Target, a PTS EIIB type-4 domain-containing protein from Bacillota (possibly one domain of it): MIMTLRIDERLIHGQVIATWLKSLSISHIIVANDAAAKDEVLQKTLKMVLPPEQKCLMKGVEDAIRILRDPRCDDMRILLVTANPADAYSLVKSVKGIPEVNLANYGSITKAKVQGKVTVSGMVYLDSEDIEATNALIGTGIPVFTQKTPSDPKKKLTHIS

Starting design, a 63-residue minibinder: GMTLREFVKELAKKEFGKNLSDEAADRVAELFLMPFGLDPDIYNVDDMTPYQKSILKRIIPLF

Structure prediction before any mutation:
Amino acid sequence: MIMTLRIDERLIHGQVIATWLKSLSISHIIVANDAAAKDEVLQKTLKMVLPPEQKCLMKGVEDAIRILRDPRCDDMRILLVTANPADAYSLVKSVKGIPEVNLANYGSITKAKVQGKVTVSGMVYLDSEDIEATNALIGTGIPVFTQKTPSDPKKKLTHIS
Amino acid sequence: GMTLREFVKELAKKEFGKNLSDEAADRVAELFLMPFGLDPDIYNVDDMTPYQKSILKRIIPLF
Repeated sequence: MIMTLRIDERLIHGQVIATWLKSLSISHIIVANDAAAKDEVLQKTLKMVLPPEQKCLMKGVEDAIRILRDPRCDDMRILLVTANPADAYSLVKSVKGIPEVNLANYGSITKAKVQGKVTVSGMVYLDSEDIEATNALIGTGIPVFTQKTPSDPKKKLTHIS
Repeated sequence: GMTLREFVKELAKKEFGKNLSDEAADRVAELFLMPFGLDPDIYNVDDMTPYQKSILKRIIPLF
């Protein structure tokens, strides 16, 4: 069962993701990202900050879709992670049972890169292309929120003008 | 102040006897910053915690 879809451009964000793992009793993390799937050093590095014994699969988007369609996932508690709104849209369109999307961390790897973007939150900045993808995602009818920690309220997103 | 690239190169030399290229040191720095949510434009190596340094020391041998 997919508990949530998290958009996080850093994929595995240290202490923040550990809080979500505990709160949702996650058995498996599935990262859907084509670049990460091909980068063994990145995979090893991201796993260094996870709790010991935490199961984590890093797959390309197409491979993640195939895995998530397997009925064996029904007995798992899955945190699905992707890096951007466009890939989140692809996942939502291709995989049944995604209950919600947390647009958690995007567009702010460097402060220099946030200039000219629309600010959605202190952790989320969108250019015009990302707004188009985020609006397409909202347009599917799936609930899209920003939520930093499990104790924070969900801030629902609606169409971004 | 010392850049993160310079710090990585010095740490690799001092702790592991490795002479990292600028490209390898930049890649190590990128991988280090990513899981800690750190901004490469503003991060100061003087703010590095012992835990963060331990992770950096685990990344360097991968290169």

The site on the target has two parts. A helix presents a largely hydrophobic surface made of Val41, Leu42, Lys44, Thr45, Leu46, Met48 and Val49, with Asp39 just before it. Neighbouring loops, around Arg10 and Gly14 and from Ser108 to Ala112, offer hydrogen-bonding groups.

In the starting design, binder helix 2 spans both parts. Its Arg27 forms a salt bridge with target Asp39, its Leu31, Pro35 and Phe36 lie against the target helix, and its backbone hydrogen-bonds to target Arg10 and Gly14. The following binder loop reaches target Arg10, Thr110 and Lys111, while helix 3 covers target Val41, Lys44, Thr45 and Met48.

All structures and binding outcomes described here are predicted by computation, and none is measured. Each step mutates the current lead, meaning the best binder so far, and is judged against it.

## Step 1

Mutating Arg27 to Lys and Leu62 to Met makes the modelled interaction weaker. Lys27 keeps the salt bridge to target Asp39, and Met62 lies against target Val41 and Lys44 as leucine does. With the same partners on both sides, the contacts do not explain the loss. The starting design remains the current lead.

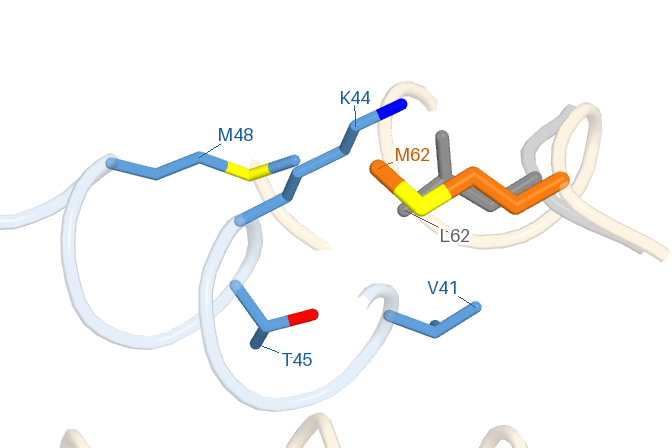
Binder Leu62 to Met beside target Val41, Lys44, Thr45 and Met48, with the old side chain gray, the new one orange and target residues blue. Only one of the repeated predictions is pictured each time, with dashes for its possible hydrogen bonds; the description keeps to bonds found in a majority of the models.

## Step 2

Leu33 to Phe is combined with Leu62 to Glu, and the predicted effect is strongly negative. The variant cannot be placed reliably on the target. In the current lead, Leu33 binds target Arg10 through its backbone, which phenylalanine could also do, whereas Leu62 rests on target Val41 and Lys44. A carboxylate beside that valine may be costly despite the nearby lysine, although the two mutations are not separated here.

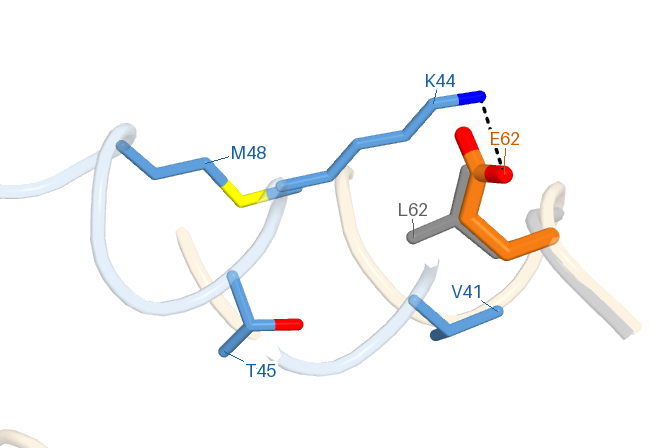
Binder Leu62 to Glu, with target Val41, Lys44, Thr45 and Met48.

## Step 3

With Leu31 to Asp and Arg58 to Ala, the modelled interaction gets much weaker, and no dependable binding mode emerges. Before mutation, Leu31 covers target Leu42 and Thr45, and Arg58 lies along target Met48. Aspartate would bring negative charge to a hydrophobic patch near target Asp39, and alanine would withdraw most of a long side chain from the methionine. Either could contribute.

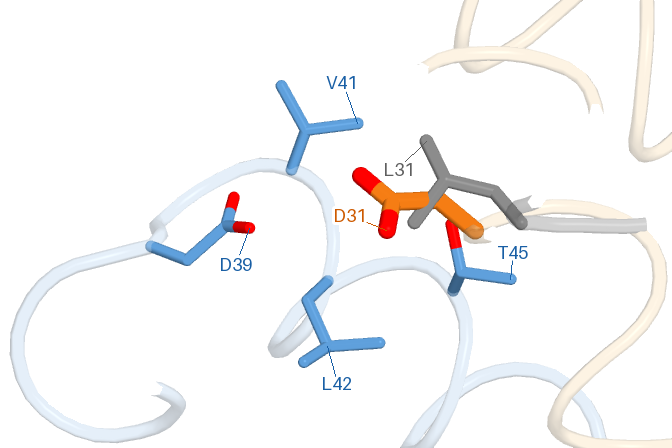
Binder Leu31 to Asp among target Asp39, Val41, Leu42 and Thr45.

## Step 4

Leu31 to Met and Asp39 to Asn together have a negative predicted effect. Binder residue 31 keeps target Leu42 but trades Thr45 for Val41. Binder Asp39 touches target Thr110 and hydrogen-bonds to the Lys111 backbone, whereas Asn39 only grazes target Arg10. Binder Pro40 and Asp41 also leave Thr110, suggesting a loosened loop that a new contact between binder Pro35 and target Thr45 does not offset.

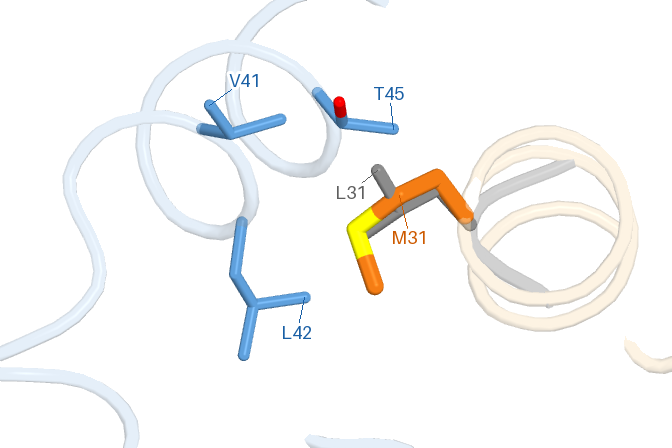
Binder Leu31 to Met, with target Val41, Leu42 and Thr45.

## Step 5

The single mutation Arg27 to Met greatly weakens the modelled interaction and leaves the binder's placement uncertain. Methionine is long and flexible but uncharged, so it cannot replace the salt bridge to target Asp39. Because nothing else is mutated, the result points to this charge pair as an anchor at the edge of the hydrophobic surface.

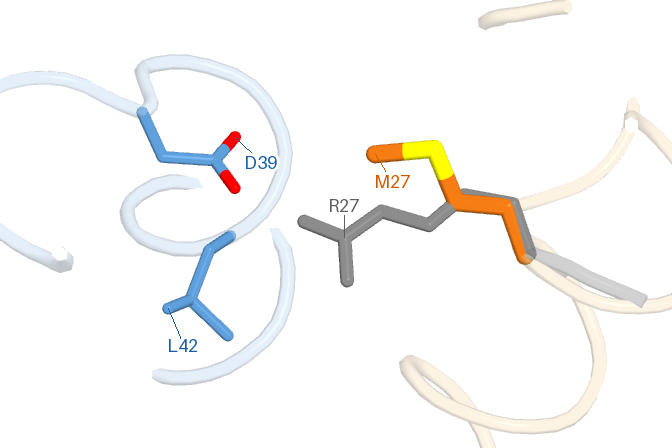
Binder Arg27 to Met near target Asp39 and Leu42, with the variant superimposed on the earlier design's pose.

## Step 6

For Met34 to Gly with Leu62 to Asp, the predicted effect is strongly negative, and the complex has no trustworthy geometry. In the current lead, Met34 meets target Arg10 through both packing and a backbone hydrogen bond. Glycine removes the side chain and tends to destabilize helices, while aspartate puts a short, charged group where Leu62 covers target Val41 and Lys44. Both are plausible liabilities.

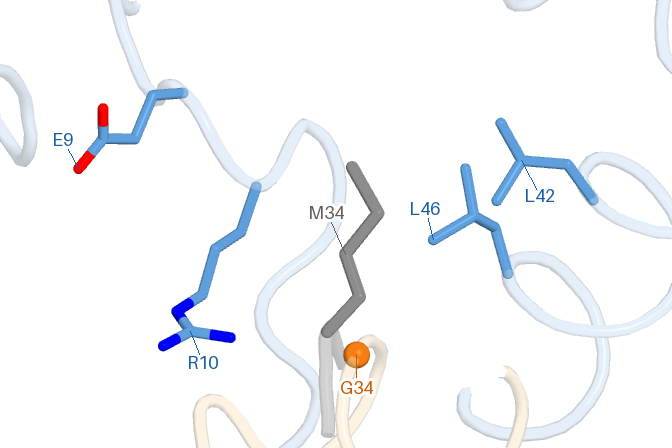
Binder Met34 to Gly, with target Glu9, Arg10, Leu42 and Leu46.

## Step 7

Ile42 to Thr makes the modelled interaction stronger, and this variant becomes the current lead. Neither residue at this binder loop position makes a persistent target contact, so any benefit is probably indirect, perhaps through the loop's conformation.

Some contacts differ in the new model. Binder Met34 lies against target Arg10 and Leu46, binder Leu31 rests on target Leu42 alone, and binder Asp39 only brushes target Arg10 and Ile109.

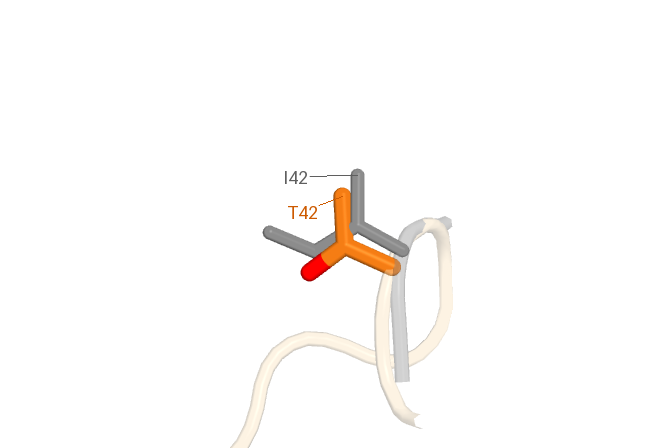
Binder Ile42 to Thr, with no target residue near enough to be drawn.

## Step 8

Met34 to Ala, on its own, has a large negative predicted effect. Ala34 makes a backbone hydrogen bond to target Arg10 but gives up methionine's packing against Arg10 and Leu46. Binder Leu33 and Leu38 also lose their backbone bonds to that arginine, although binder Leu31 gains target Thr45. The long side chain appears both to fill space and to support the arrangement around the arginine.

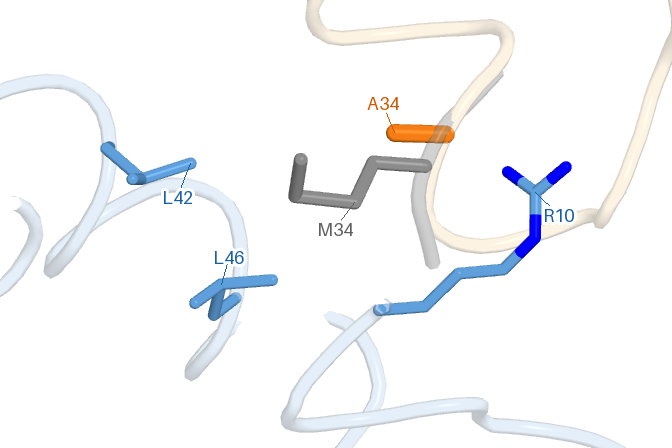
Binder Met34 to Ala beside target Arg10, Leu42 and Leu46.

## Step 9

When Met34 to Gln is paired with Arg58 to Trp, the modelled interaction becomes far weaker. No reliable pose is available, so only the old contacts can guide interpretation. Glutamine has roughly methionine's reach but would bring a polar amide toward target Leu46. Tryptophan may be too bulky and rigid to follow arginine along target Met48. Their separate costs are unknown.

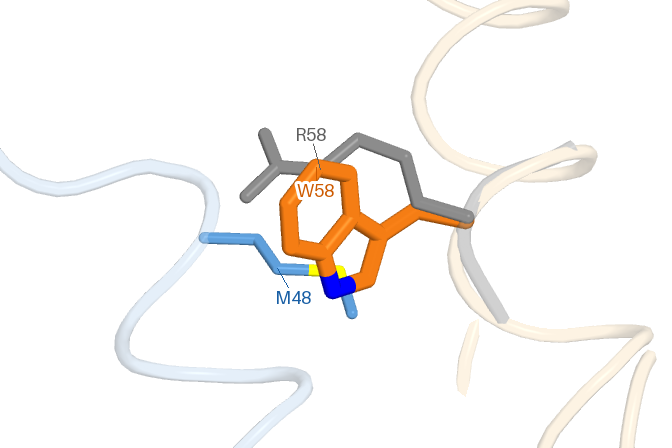
Binder Arg58 to Trp near target Met48, with the variant overlaid on the earlier design's pose.

## Step 10

Leu33 to Phe and Phe63 to Ile leave the modelled interaction essentially unchanged, and neither is carried forward. Phe33 retains the backbone hydrogen bond to target Arg10. Ile63 barely reaches target Val41, which Phe63 covers, but binder Leu31 picks up target Val41 and Thr45, and binder Pro35 picks up target Leu46. These gains and losses may roughly cancel.

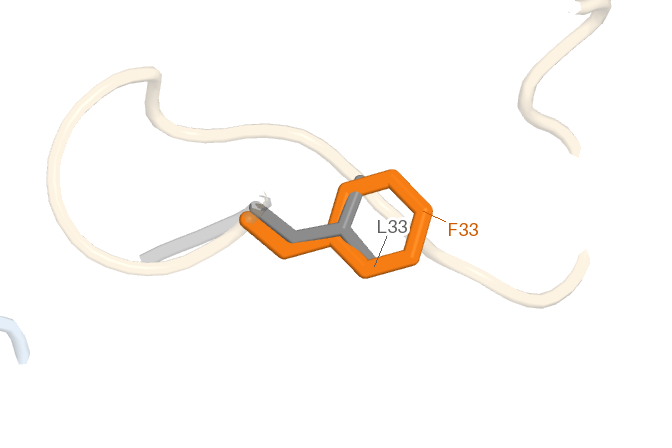
Binder Leu33 to Phe, with no target residue within drawing distance.

## Step 11

The predicted effect of Leu31 to Ile with Asp39 to Lys is strongly negative. Ile31 adds target Val41 and Thr45 to its Leu42 contact, and Lys39 hydrogen-bonds to the target Ser108 backbone and rests on Ile109. Binder Met34 and Pro35 also touch more of the target helix.

However, binder Leu33 loses its bond to target Arg10, and binder Ile59 comes away from target Met48. Those losses may outweigh the additions, a reminder that more contacts need not mean a better fit.

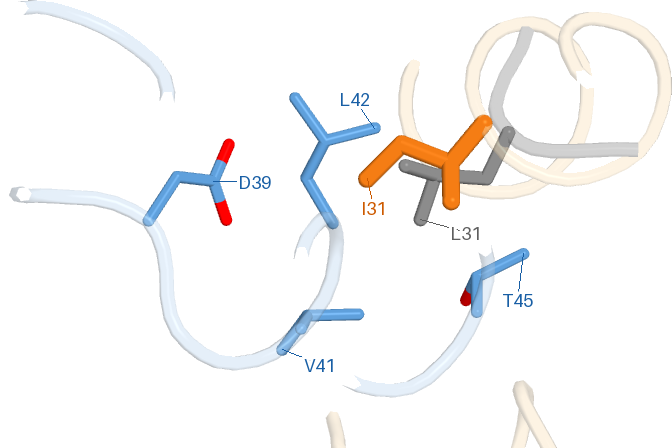
Binder Leu31 to Ile, with target Asp39, Val41, Leu42 and Thr45.

## Step 12

Combining Leu33 to Phe with Ile55 to Val gives a weaker modelled interaction. Phe33 again preserves the backbone bond to target Arg10. Ile55 sits against target Met48, but valine, one carbon smaller, only skims Met48 and Val49. Since Phe33 is also present in the neutral pair of step 10, reduced packing at position 55 is the likelier cause, though it is not tested alone.

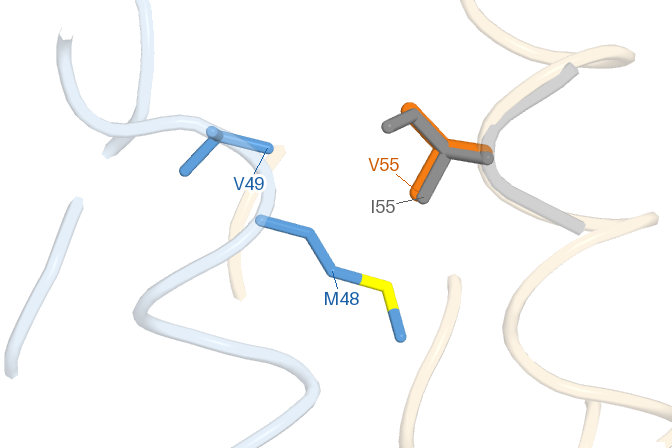
Binder Ile55 to Val beside target Met48 and Val49.

## Step 13

Arg27 to Leu and Leu33 to Phe weaken the modelled interaction sharply, leaving no convincing bound arrangement. Leucine, like the methionine of step 5, has no charge with which to pair with target Asp39. Although two residues change here, the agreement between these steps supports a need for positive charge at binder position 27.

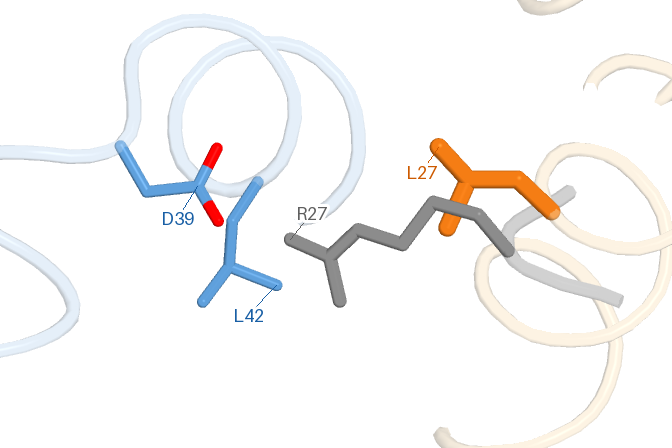
Binder Arg27 to Leu, with target Asp39 and Leu42.

## Step 14

Asp39 to Tyr and Pro61 to Gln have a positive predicted effect, and both join Thr42 in the current lead. Where aspartate makes only glancing contacts, Tyr39 hydrogen-bonds to target Ser108 and lies against Ser108 and Ile109. A broad ring with a polar tip seems well suited to this loop.

Binder residue 61 has no lasting target contact before or after, but removing a proline may regularize helix 3. Binder Leu62 gains target Met48, and binder Leu31 regains target Thr45. Either mutation, or both, could account for the improvement.

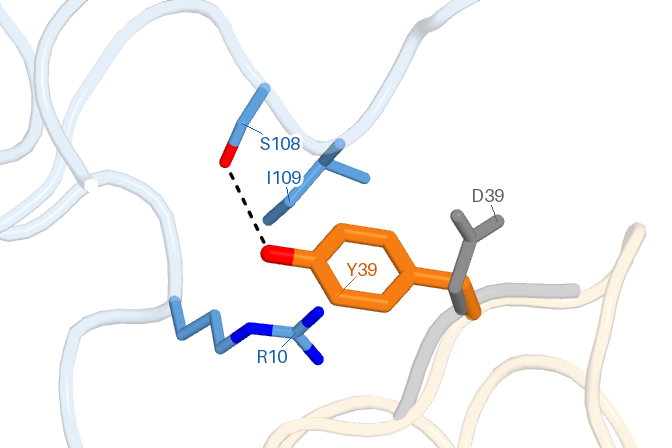
Binder Asp39 to Tyr, with target Arg10, Ser108 and Ile109.

## Step 15

After the single mutation Ile59 to Val, the modelled interaction is much weaker. Val59 still touches target Thr45 and Met48, so its own partners do not account for so large a change. Elsewhere, binder Leu31 loses target Thr45 and binder Phe36 loses target Val49, while binder Met34 gains target Leu42. The extra carbon of isoleucine may help set how both binder helices sit on the target.

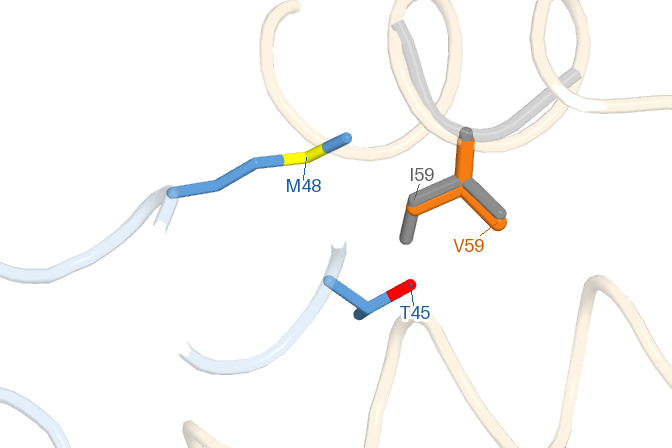
Binder Ile59 to Val beside target Thr45 and Met48.

## Step 16

With Glu10 to Gln and Pro35 to Val, the modelled interaction gets stronger, and both mutations enter the current lead. Val35 keeps proline's backbone-to-backbone hydrogen bond with target Gly14 and its contacts with target Leu46 and Val49, and adds Thr45. Binder Pro40 gains target Thr110, while binder Phe36 eases off target Val49.

A compact, branched side chain plausibly fits this surface better. Binder residue 10, in helix 1, makes no steady contact in either form, but an indirect contribution cannot be excluded.

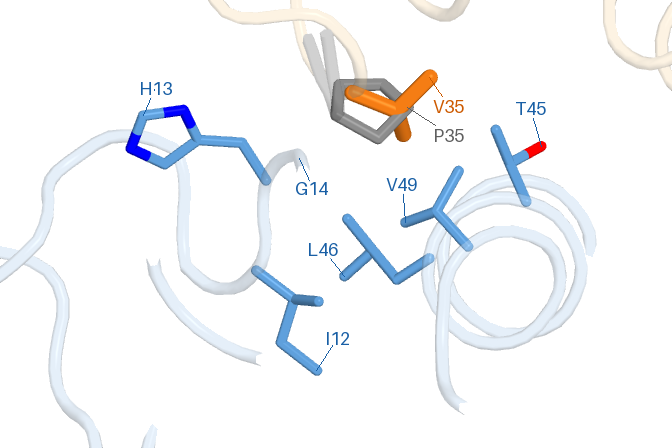
Binder Pro35 to Val among target Ile12, His13, Gly14, Thr45, Leu46 and Val49.

## Step 17

Phe36 to Pro is introduced with Leu38 to Val, and the predicted effect is negative. Pro36 meets target Gly14 in place of phenylalanine's faint contact with Val49, and Val38 lacks leucine's backbone bond to target Arg10. The hydrogen bond to Gly14 passes from binder Val35 to Met34, which leaves Arg10 for target Thr45 and Leu46, while Val35 loses Thr45. The end of helix 2 appears to shift at the expense of its hold on the arginine.

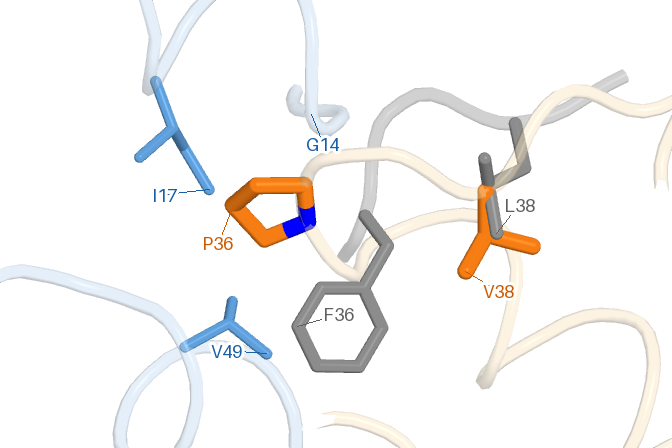
Binder Phe36 to Pro and Leu38 to Val near target Gly14, Ile17 and Val49, with the old binder superimposed on the new pose.

## Step 18

Leu33 to Lys together with Met34 to Leu weakens the modelled interaction, so the current lead is retained. Leu34 still lies against target Arg10, but Lys33 scarcely touches it, and the backbone bonds from binder positions 33 and 38 both disappear. Binder Tyr39 loses target Lys111, and binder Pro40 loses target Thr110. Side-chain changes can apparently disturb even contacts made by the backbone, though which mutation does so is unresolved.

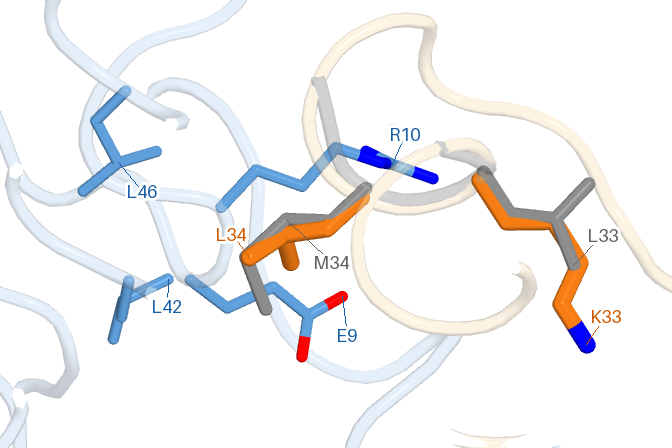
Binder Met34 to Leu and Leu33 to Lys, with target Glu9, Arg10, Leu42 and Leu46.

## Final design and target preferences

The best design is the lead from step 16, carrying Glu10 to Gln, Pro35 to Val, Asp39 to Tyr, Ile42 to Thr and Pro61 to Gln. Its modelled interaction is much stronger than that of the starting design, and its interface is predicted with confidence.

Final sequence: GMTLREFVKQLAKKEFGKNLSDEAADRVAELFLMVFGLYPDTYNVDDMTPYQKSILKRIIQLF

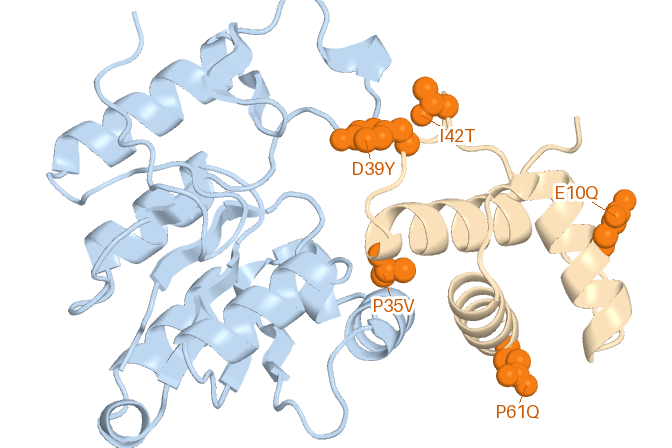
The whole final complex, with the target pale blue, the binder pale orange and side chains that differ from the start as orange spheres.

Along the target helix, the predictions favor close hydrophobic packing bordered by a salt bridge. Binder position 27 is best served by arginine opposite target Asp39, and both uncharged replacements fare very poorly. Binder Leu31, Val35, Ile55, Ile59 and Leu62 cover the surface from target Val41 to Val49, assisted by binder Arg58 and Phe63. Exact size appears to matter, most clearly at Ile59.

At the target loops, the predictions favor methionine at binder position 34 against target Arg10, with backbone hydrogen bonds from positions 33 and 38 to that arginine and from position 35 to target Gly14. In the final design, binder Tyr39 bonds to target Ser108 and lies along Ser108 to Lys111, binder Pro40 rests on target Thr110, and binder Asp41 bonds to the target Ala112 backbone. Threonine is preferred to isoleucine at binder position 42 despite making no steady contact.

The clearest things to avoid, according to the predictions, are removing the charge at binder position 27 and shortening Met34 or Ile59. Paired mutations also caution against acidic residues at positions 31 and 62, a smaller residue at 55, and changes that pull the binder backbone away from target Arg10.